Q: How can a nanobody grip a surface where greasy side chains lie among charges and exposed backbone? That is the problem posed by this site on a Bacteroides protein, the disease resistance R13L4/SHOC-2-like LRR domain-containing protein.

Target, possibly a single domain: MFFGIICIFSSCSKEEEPMKVEPRILLNKTDSLVMLDVYDKTGGGVYWGKTWDRGDYNTWTDVKTEEINGEYRIVNIQISPSAVGSLPATIGQLAELRILYLNGNIVGGLPATIANLTKLEILSVTATALGGEIPKEIGEVKRLKRLYLINNGMTGEIPVELGQLSGLMLIDLSHNHFYGTVPLTLLENPNRGVTLNYNDLTVLSWDCWLDDKYNIPSMLHNRLSGKVPENVRNTERWKDYKWLVGTQQEGYGYIE

Starting nanobody: QVKLEESGGGSVQTGGSLRLTCAASGRTFRHYVFGWFRQAPGKEREFVSGINHRGGIMGYADSVKGRFTISRDNAKNTVDLQMNSLKPEDTAIYYCAAVKLGGDIYTPSSISYWGQGTQVTVSS

Modelled complex:
Amino acid sequence: MFFGIICIFSSCSKEEEPMKVEPRILLNKTDSLVMLDVYDKTGGGVYWGKTWDRGDYNTWTDVKTEEINGEYRIVNIQISPSAVGSLPATIGQLAELRILYLNGNIVGGLPATIANLTKLEILSVTATALGGEIPKEIGEVKRLKRLYLINNGMTGEIPVELGQLSGLMLIDLSHNHFYGTVPLTLLENPNRGVTLNYNDLTVLSWDCWLDDKYNIPSMLHNRLSGKVPENVRNTERWKDYKWLVGTQQEGYGYIE
Amino acid sequence: QVKLEESGGGSVQTGGSLRLTCAASGRTFRHYVFGWFRQAPGKEREFVSGINHRGGIMGYADSVKGRFTISRDNAKNTVDLQMNSLKPEDTAIYYCAAVKLGGDIYTPSSISYWGQGTQVTVSS
Repeated sequence: MFFGIICIFSSCSKEEEPMKVEPRILLNKTDSLVMLDVYDKTGGGVYWGKTWDRGDYNTWTDVKTEEINGEYRIVNIQISPSAVGSLPATIGQLAELRILYLNGNIVGGLPATIANLTKLEILSVTATALGGEIPKEIGEVKRLKRLYLINNGMTGEIPVELGQLSGLMLIDLSHNHFYGTVPLTLLENPNRGVTLNYNDLTVLSWDCWLDDKYNIPSMLHNRLSGKVPENVRNTERWKDYKWLVGTQQEGYGYIE
Repeated sequence: QVKLEESGGGSVQTGGSLRLTCAASGRTFRHYVFGWFRQAPGKEREFVSGINHRGGIMGYADSVKGRFTISRDNAKNTVDLQMNSLKPEDTAIYYCAAVKLGGDIYTPSSISYWGQGTQVTVSS
């Protein structure tokens, strides 16, 4: 039997004191806006397998977040394999991004603002219609560890700036239309794996065969040609590793 | 055709050491990049370390940096993982892995050849 009147309209229940609600840790506002721009520009809601709720980043499949300085930040993105569109320059505003995977029917080249992704460790763009060239600004991505630009219809020369990335341990630029000279700076790290198969490259310096501070790239099915110098041909490095350059496009090949 | 066989696994107390060896058979050992992966119960297989055809280190997982050392011996066709200062969280099946030059040694789905694995157990 209840005989107290006072507690029903006062804060005898806990209704007057708001519940102590831990502040929700929210997605950084810039990261949110940029990711939605990426989603929209790559055919999100039309071509992606699952439609996002724009107001609830927990519905954003293939995006990983971490708490950094009191906010969730986007650190890993895998763009849907069924994506269609282009990678917007705003991608460069994802200041905590570490991993970017992209495939699908993406066009319009790699934006130069990729250089602003100073924490990026892995860039993988595979089996797209991206086209264009590797921007020289890639040399500003100081933490890059792995670069995959495979089968994208890309062209141009390989920028010397890639050789400036001392932490870059794997580079695969296979199945494109890159031409010209392999930058020797790219080879000056003997621990770096360099794969350039199926391109249109014409020049590889003989120095990489004569000095073991250089690595030997894989360059099958390029346009290498010319007579192998006697001093190169006689090295153990040439004998051991010439298979990495041993098959070229029709009409090309080294002559020993 | 590369066959990979791991050895050297076993049980050890926290703080102990083990040396794993991967013996590779096949014609062109020097044409491969090798690595070690591990799989703890209920977890996915994860990269531990890699070494290129010239003996260059392709990296270490952050959880093992400074404690584990990968090496290779082209004369013996072996790849070793020296594991020092072992912790209970290092308990896993350890796998040797190989890819051809230019292949991705970091991603499990890209691996061309796997060993059968060797158990490492680190007790408290």

A: It has to bury the greasy groups while giving the polar ones partners. All structures and outcomes here are computed, not measured. Numbering is sequential along each chain rather than by an antibody scheme. Each trial changes the best binder so far, called the template, and is compared with it.

Q: Is Leu101Pro with Ser110Gly likely to hurt the interaction?

A: Yes, it likely hurts it badly. The binder's Leu101, in CDR3, rests against the target's helical Trp243 and Leu244, while Ser110 has no consistent contact. The variant cannot be placed reliably. Proline may distort the loop and glycine may loosen it, but their effects are not separated.

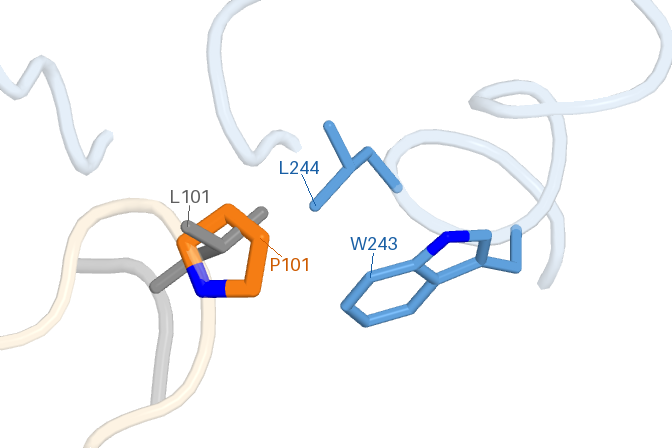
Leu101Pro beside the target's Trp243 and Leu244, with the old side chain gray, the new one orange and target residues blue. Throughout, dashed lines are the polar contacts of just the one model drawn; the discussion ignores those that don't recur across predictions.

Q: Would Tyr106Glu help or hurt?

A: Hurt, and greatly, according to the prediction. The binder's Tyr106, also in CDR3, lies against the target's strand residues Arg146 and Leu170. Glutamate could in principle pair with the arginine, yet no dependable pose emerges. A charge seems a poor substitute for the ring's broad surface.

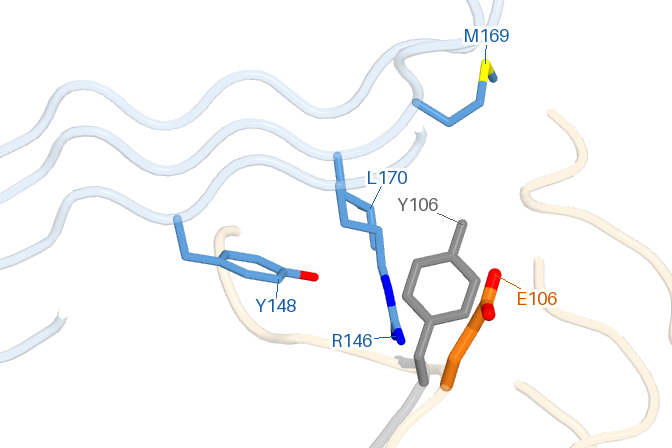
Tyr106Glu with the target's Arg146, Tyr148, Met169 and Leu170.

Q: Should I prioritize His31Gln with Tyr32Leu?

A: No, predicted binding falls. In CDR1, His31 both hydrogen-bonds to the target's Trp243 and presses against it, while Tyr32 makes no lasting contact. The variant's placement is uncertain. Glutamine can hydrogen-bond but lacks a ring, though losing Tyr32 could also unsettle the loop.

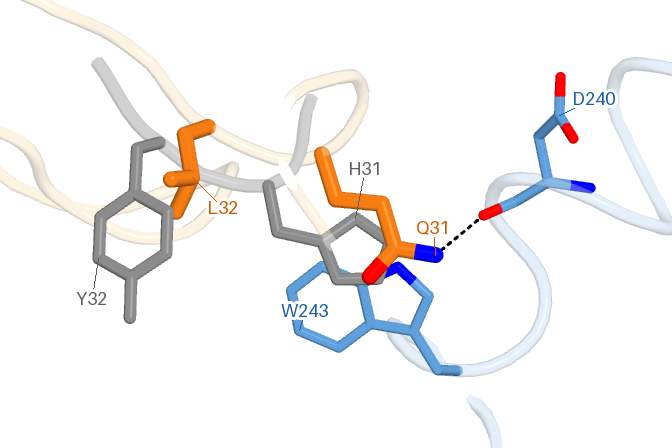
His31Gln and Tyr32Leu with the target's Asp240 and Trp243.

Q: What's the likely effect of Asn52Asp with Tyr106Thr?

A: Likely a large loss in binding. Asn52, in CDR2, hydrogen-bonds to the backbone of the target's Pro190, and aspartate cannot donate such a bond. Threonine also removes the ring from the target's Arg146 and Leu170. Either could explain why no clear pose remains.

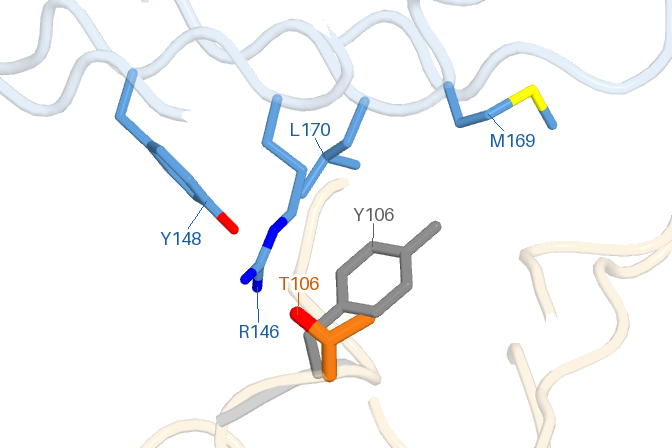
Tyr106Thr, laid onto the template's pose, with the target's Arg146, Tyr148, Met169 and Leu170.

Q: Is Gly102Phe with Tyr106Ser likely to hurt?

A: Yes, it likely does. In CDR3, Gly102 makes a backbone hydrogen bond to the target's Thr195. Phenylalanine gives that up and leans on the target's Gly193, Ser218 and Leu244, while Ser106 trades the ring's packing for a hydrogen bond to the target's Arg146. The binder's Asn52 also loses its bond to Pro190, and its Asp104 stops packing against Tyr148. The new contacts apparently fail to repay those losses.

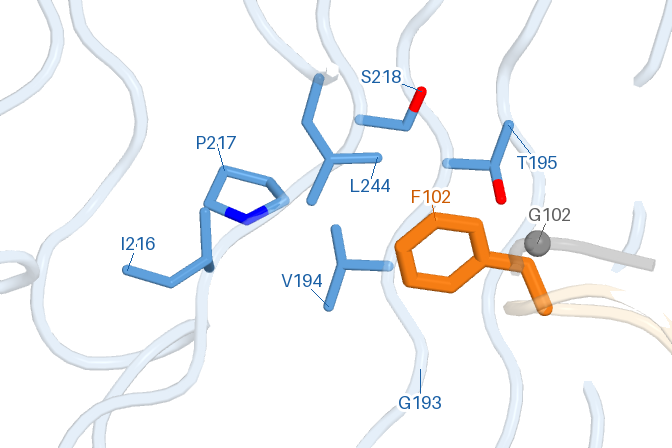
Gly102Phe with target residues including Gly193, Thr195, Ser218 and Leu244.

Q: Would His31Phe with Asp104Glu help or hurt?

A: The prediction is that it hurts severely. Phenylalanine keeps a ring but cannot form His31's hydrogen bond to the target's Trp243. In CDR3, Asp104 hydrogen-bonds to the target's Tyr148 and nestles against it and Leu170, so the longer glutamate may overshoot. With no trustworthy pose, neither change can be singled out.

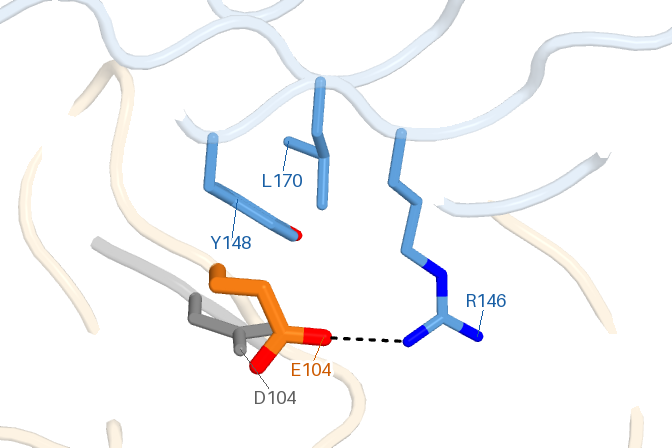
Asp104Glu with the target's Arg146, Tyr148 and Leu170.

Q: Should I prioritize Gly103Tyr with Ile111Val?

A: No, expected binding drops sharply. In CDR3, Gly103 only grazes the target's Leu170, and Ile111 has no regular partner. The variant finds no convincing pose. The contacts don't explain this, though the loop's shape may depend on either residue.

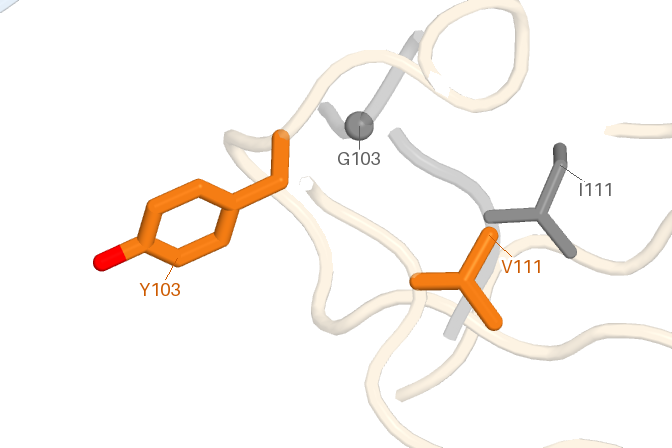
Gly103Tyr and Ile111Val, with no target residue close enough to be drawn.

Q: What's the likely effect of Gly56Arg?

A: Likely a loss in binding. Gly56, in CDR2, just brushes Asn191 in a target loop, and with arginine the pose becomes doubtful. A long, charged side chain may be hard to accommodate there.

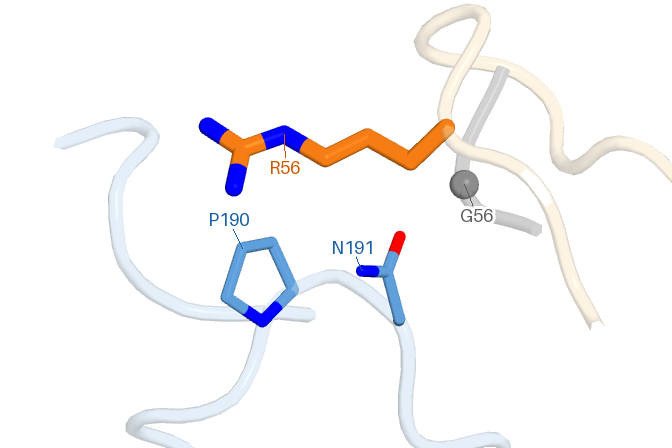
Gly56Arg with the target's Pro190 and Asn191.

Q: Is Tyr106Phe likely to hurt?

A: No, it is predicted to help. Phenylalanine keeps the packing against the target's Arg146 and Leu170, and the binder's Arg54, in CDR2, gains a salt bridge to the target's Asp212. The ring appears to be what counts, and dropping the hydroxyl may suit the greasy leucine. This variant becomes the template.

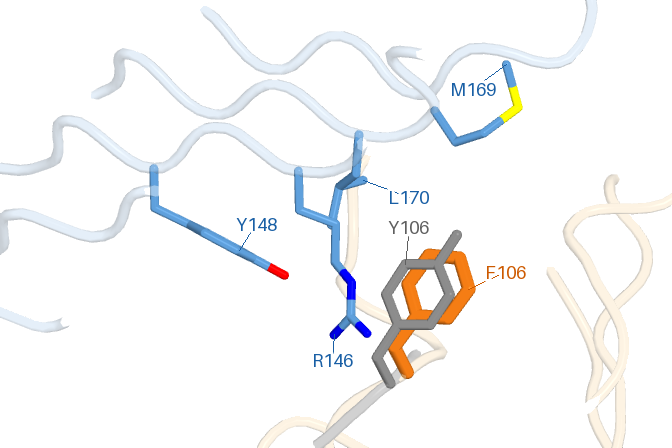
Tyr106Phe with the target's Arg146, Tyr148, Met169 and Leu170.

Q: Would Gly56Ala with Met58Trp help or hurt?

A: Help, by a wide predicted margin. In CDR2, Gly56 only skims the target's Asn191, and Met58 skims Asn191 and Met169. Alanine now sits against Asn191, while tryptophan covers the target's Met169, Leu170 and Gly193 and hydrogen-bonds to Asn191's backbone. Its large ring and NH plausibly suit a greasy patch edged by backbone, although the changes share the credit. The binder's His31 gains a hydrogen bond to the target's Asp240, while Arg54 loses its hold on Asp212. Both changes join Phe106 in the template.

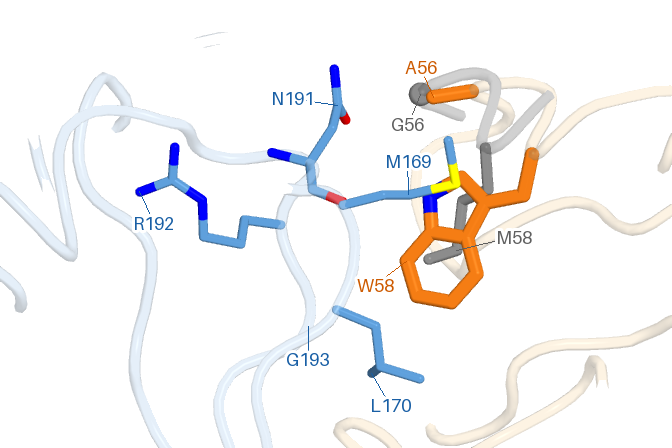
Met58Trp and Gly56Ala with the target's Met169, Leu170, Asn191, Arg192 and Gly193.

Q: Should I prioritize Phe106Val?

A: No, modelled binding falls steeply. Phe106 now spans the target's Arg146, Met169 and Leu170, and with valine the binder has no settled placement. Being hydrophobic seems insufficient without the ring's reach and flat face.

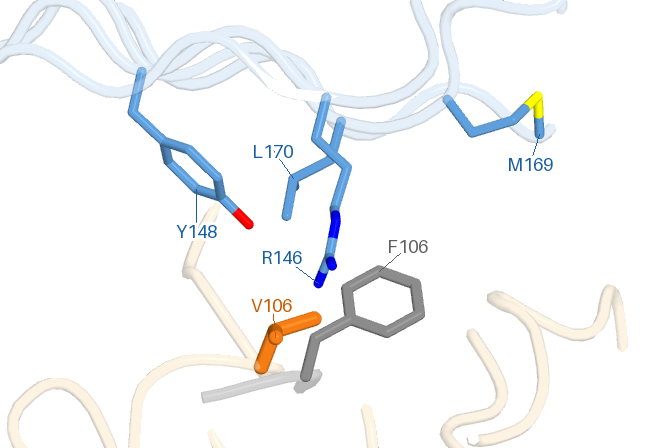
Phe106Val with the target's Arg146, Tyr148, Met169 and Leu170.

Q: What's the likely effect of Trp58Phe with Leu101Tyr?

A: Likely a major loss in binding. Phe58 retains the target's Met169 but loses Leu170, Gly193 and the bond to Asn191. Tyr101 keeps leucine's contacts with the target's Tyr241, Trp243 and Leu244, and adds packing and a hydrogen bond at Ile216's backbone. Meanwhile, the binder's Arg30 stops packing on the target's Asp240, His31 loses its bond to it, and Phe106 leaves Met169. The smaller ring may cover too little, or tyrosine may shift the binder.

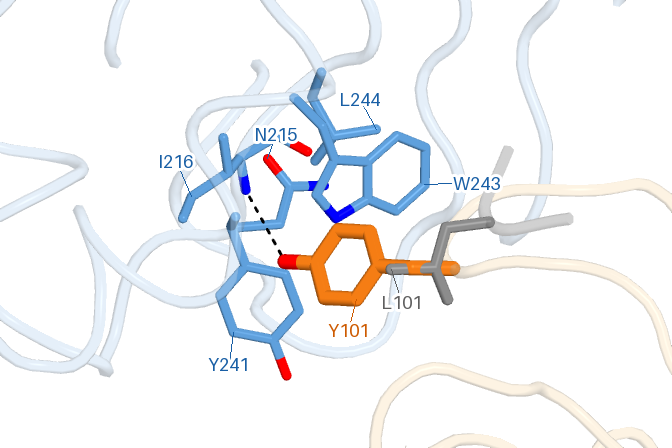
Leu101Tyr with the target's Asn215, Ile216, Tyr241, Trp243 and Leu244.

Q: Is Arg30Glu with Trp58Phe likely to hurt?

A: Yes, it likely hurts considerably. Arg30, in CDR1, forms a salt bridge with the target's Asp240, so glutamate would bring like charges together. Phenylalanine again lacks the NH that Trp58 offers the target's Asn191. No firm pose results, and both changes could contribute.

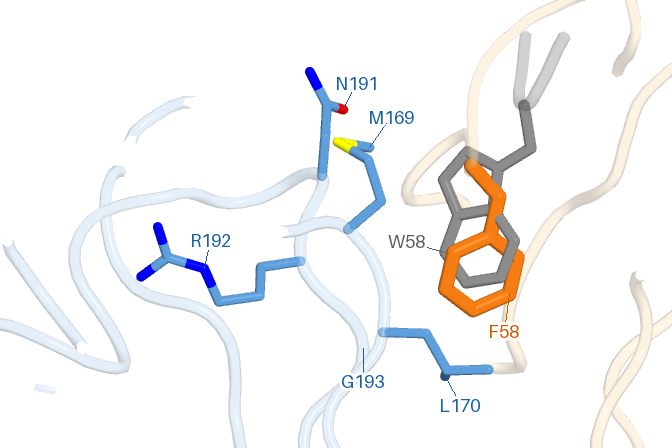
Trp58Phe with the target's Met169, Leu170, Asn191, Arg192 and Gly193.

Q: Would His53Glu with Asp104Ile help or hurt?

A: Hurt, with a large predicted loss. His53, in CDR2, rests on the target's Tyr241, and glutamate swaps its ring for a negative charge. Isoleucine cannot make Asp104's hydrogen bond to the target's Tyr148. The pose is unresolved, as is each change's share.

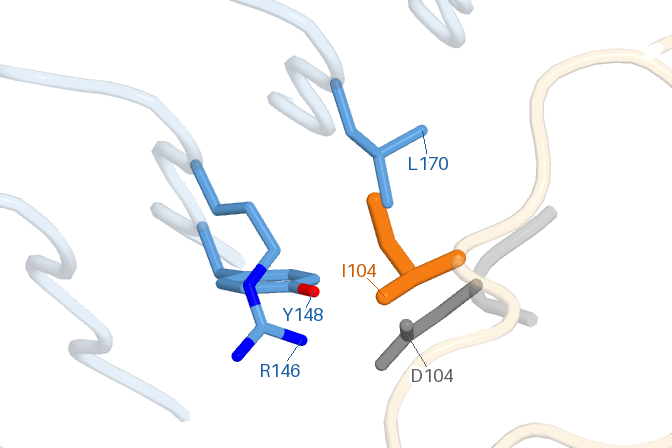
Asp104Ile, laid onto the template's pose, with the target's Arg146, Tyr148 and Leu170.

Q: Should I prioritize Asn52Gln with Asp104Ile?

A: No, computed binding falls a long way. Asn52 now hydrogen-bonds to both the backbone and side chain of the target's Asn191, and the longer glutamine may misplace its amide. Isoleucine again forfeits the bond to the target's Tyr148. Without a credible pose, either remains a suspect.

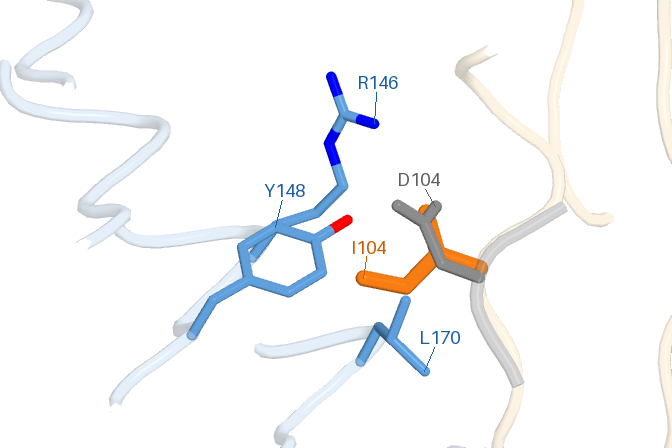
Asp104Ile from this pairing, overlaid on the template's pose beside the target's Arg146, Tyr148 and Leu170.

Q: Which design is best overall?

A: The one carrying Gly56Ala, Met58Trp and Tyr106Phe. It is predicted to bind far better than the start, with moderate confidence in its interface.

Its sequence: QVKLEESGGGSVQTGGSLRLTCAASGRTFRHYVFGWFRQAPGKEREFVSGINHRGAIWGYADSVKGRFTISRDNAKNTVDLQMNSLKPEDTAIYYCAAVKLGGDIFTPSSISYWGQGTQVTVSS

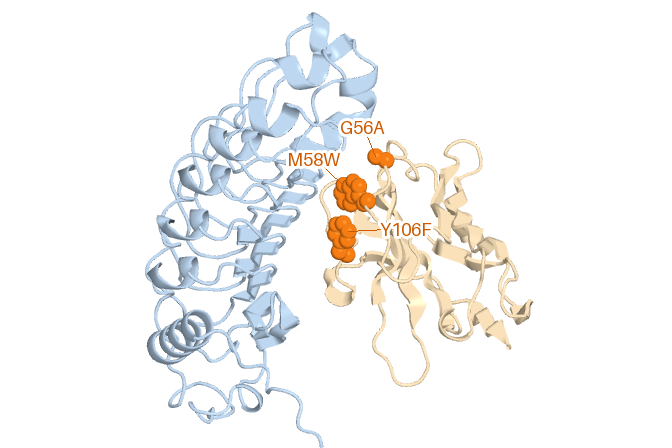
The final complex, with the target pale blue, the binder pale orange and the side chains that differ from the start as orange spheres.

Q: What does this target want from a binder?

A: The predictions favor aromatic cover over the target's Met169 and Leu170: phenylalanine at binder position 106, which also meets Arg146, and tryptophan at 58, paired with a small alanine at 56. Along the target's helical residues, they favor keeping the binder's Arg30 for Asp240, His31 for Asp240 and Trp243, His53 for Tyr241, and Leu101 for Tyr241, Trp243 and Leu244. The binder's compact Asn52, Gly102 and Asp104 supply hydrogen bonds to the target's Asn191, Thr195 and Tyr148.

They disfavor glutamate or valine at 106 and arginine at 56. On the less certain evidence of paired changes, they also disfavor shrinking Trp58, reversing Arg30's charge, lengthening Asn52 or Asp104, making 104 hydrophobic, and putting proline or bulky rings into positions 101 to 103.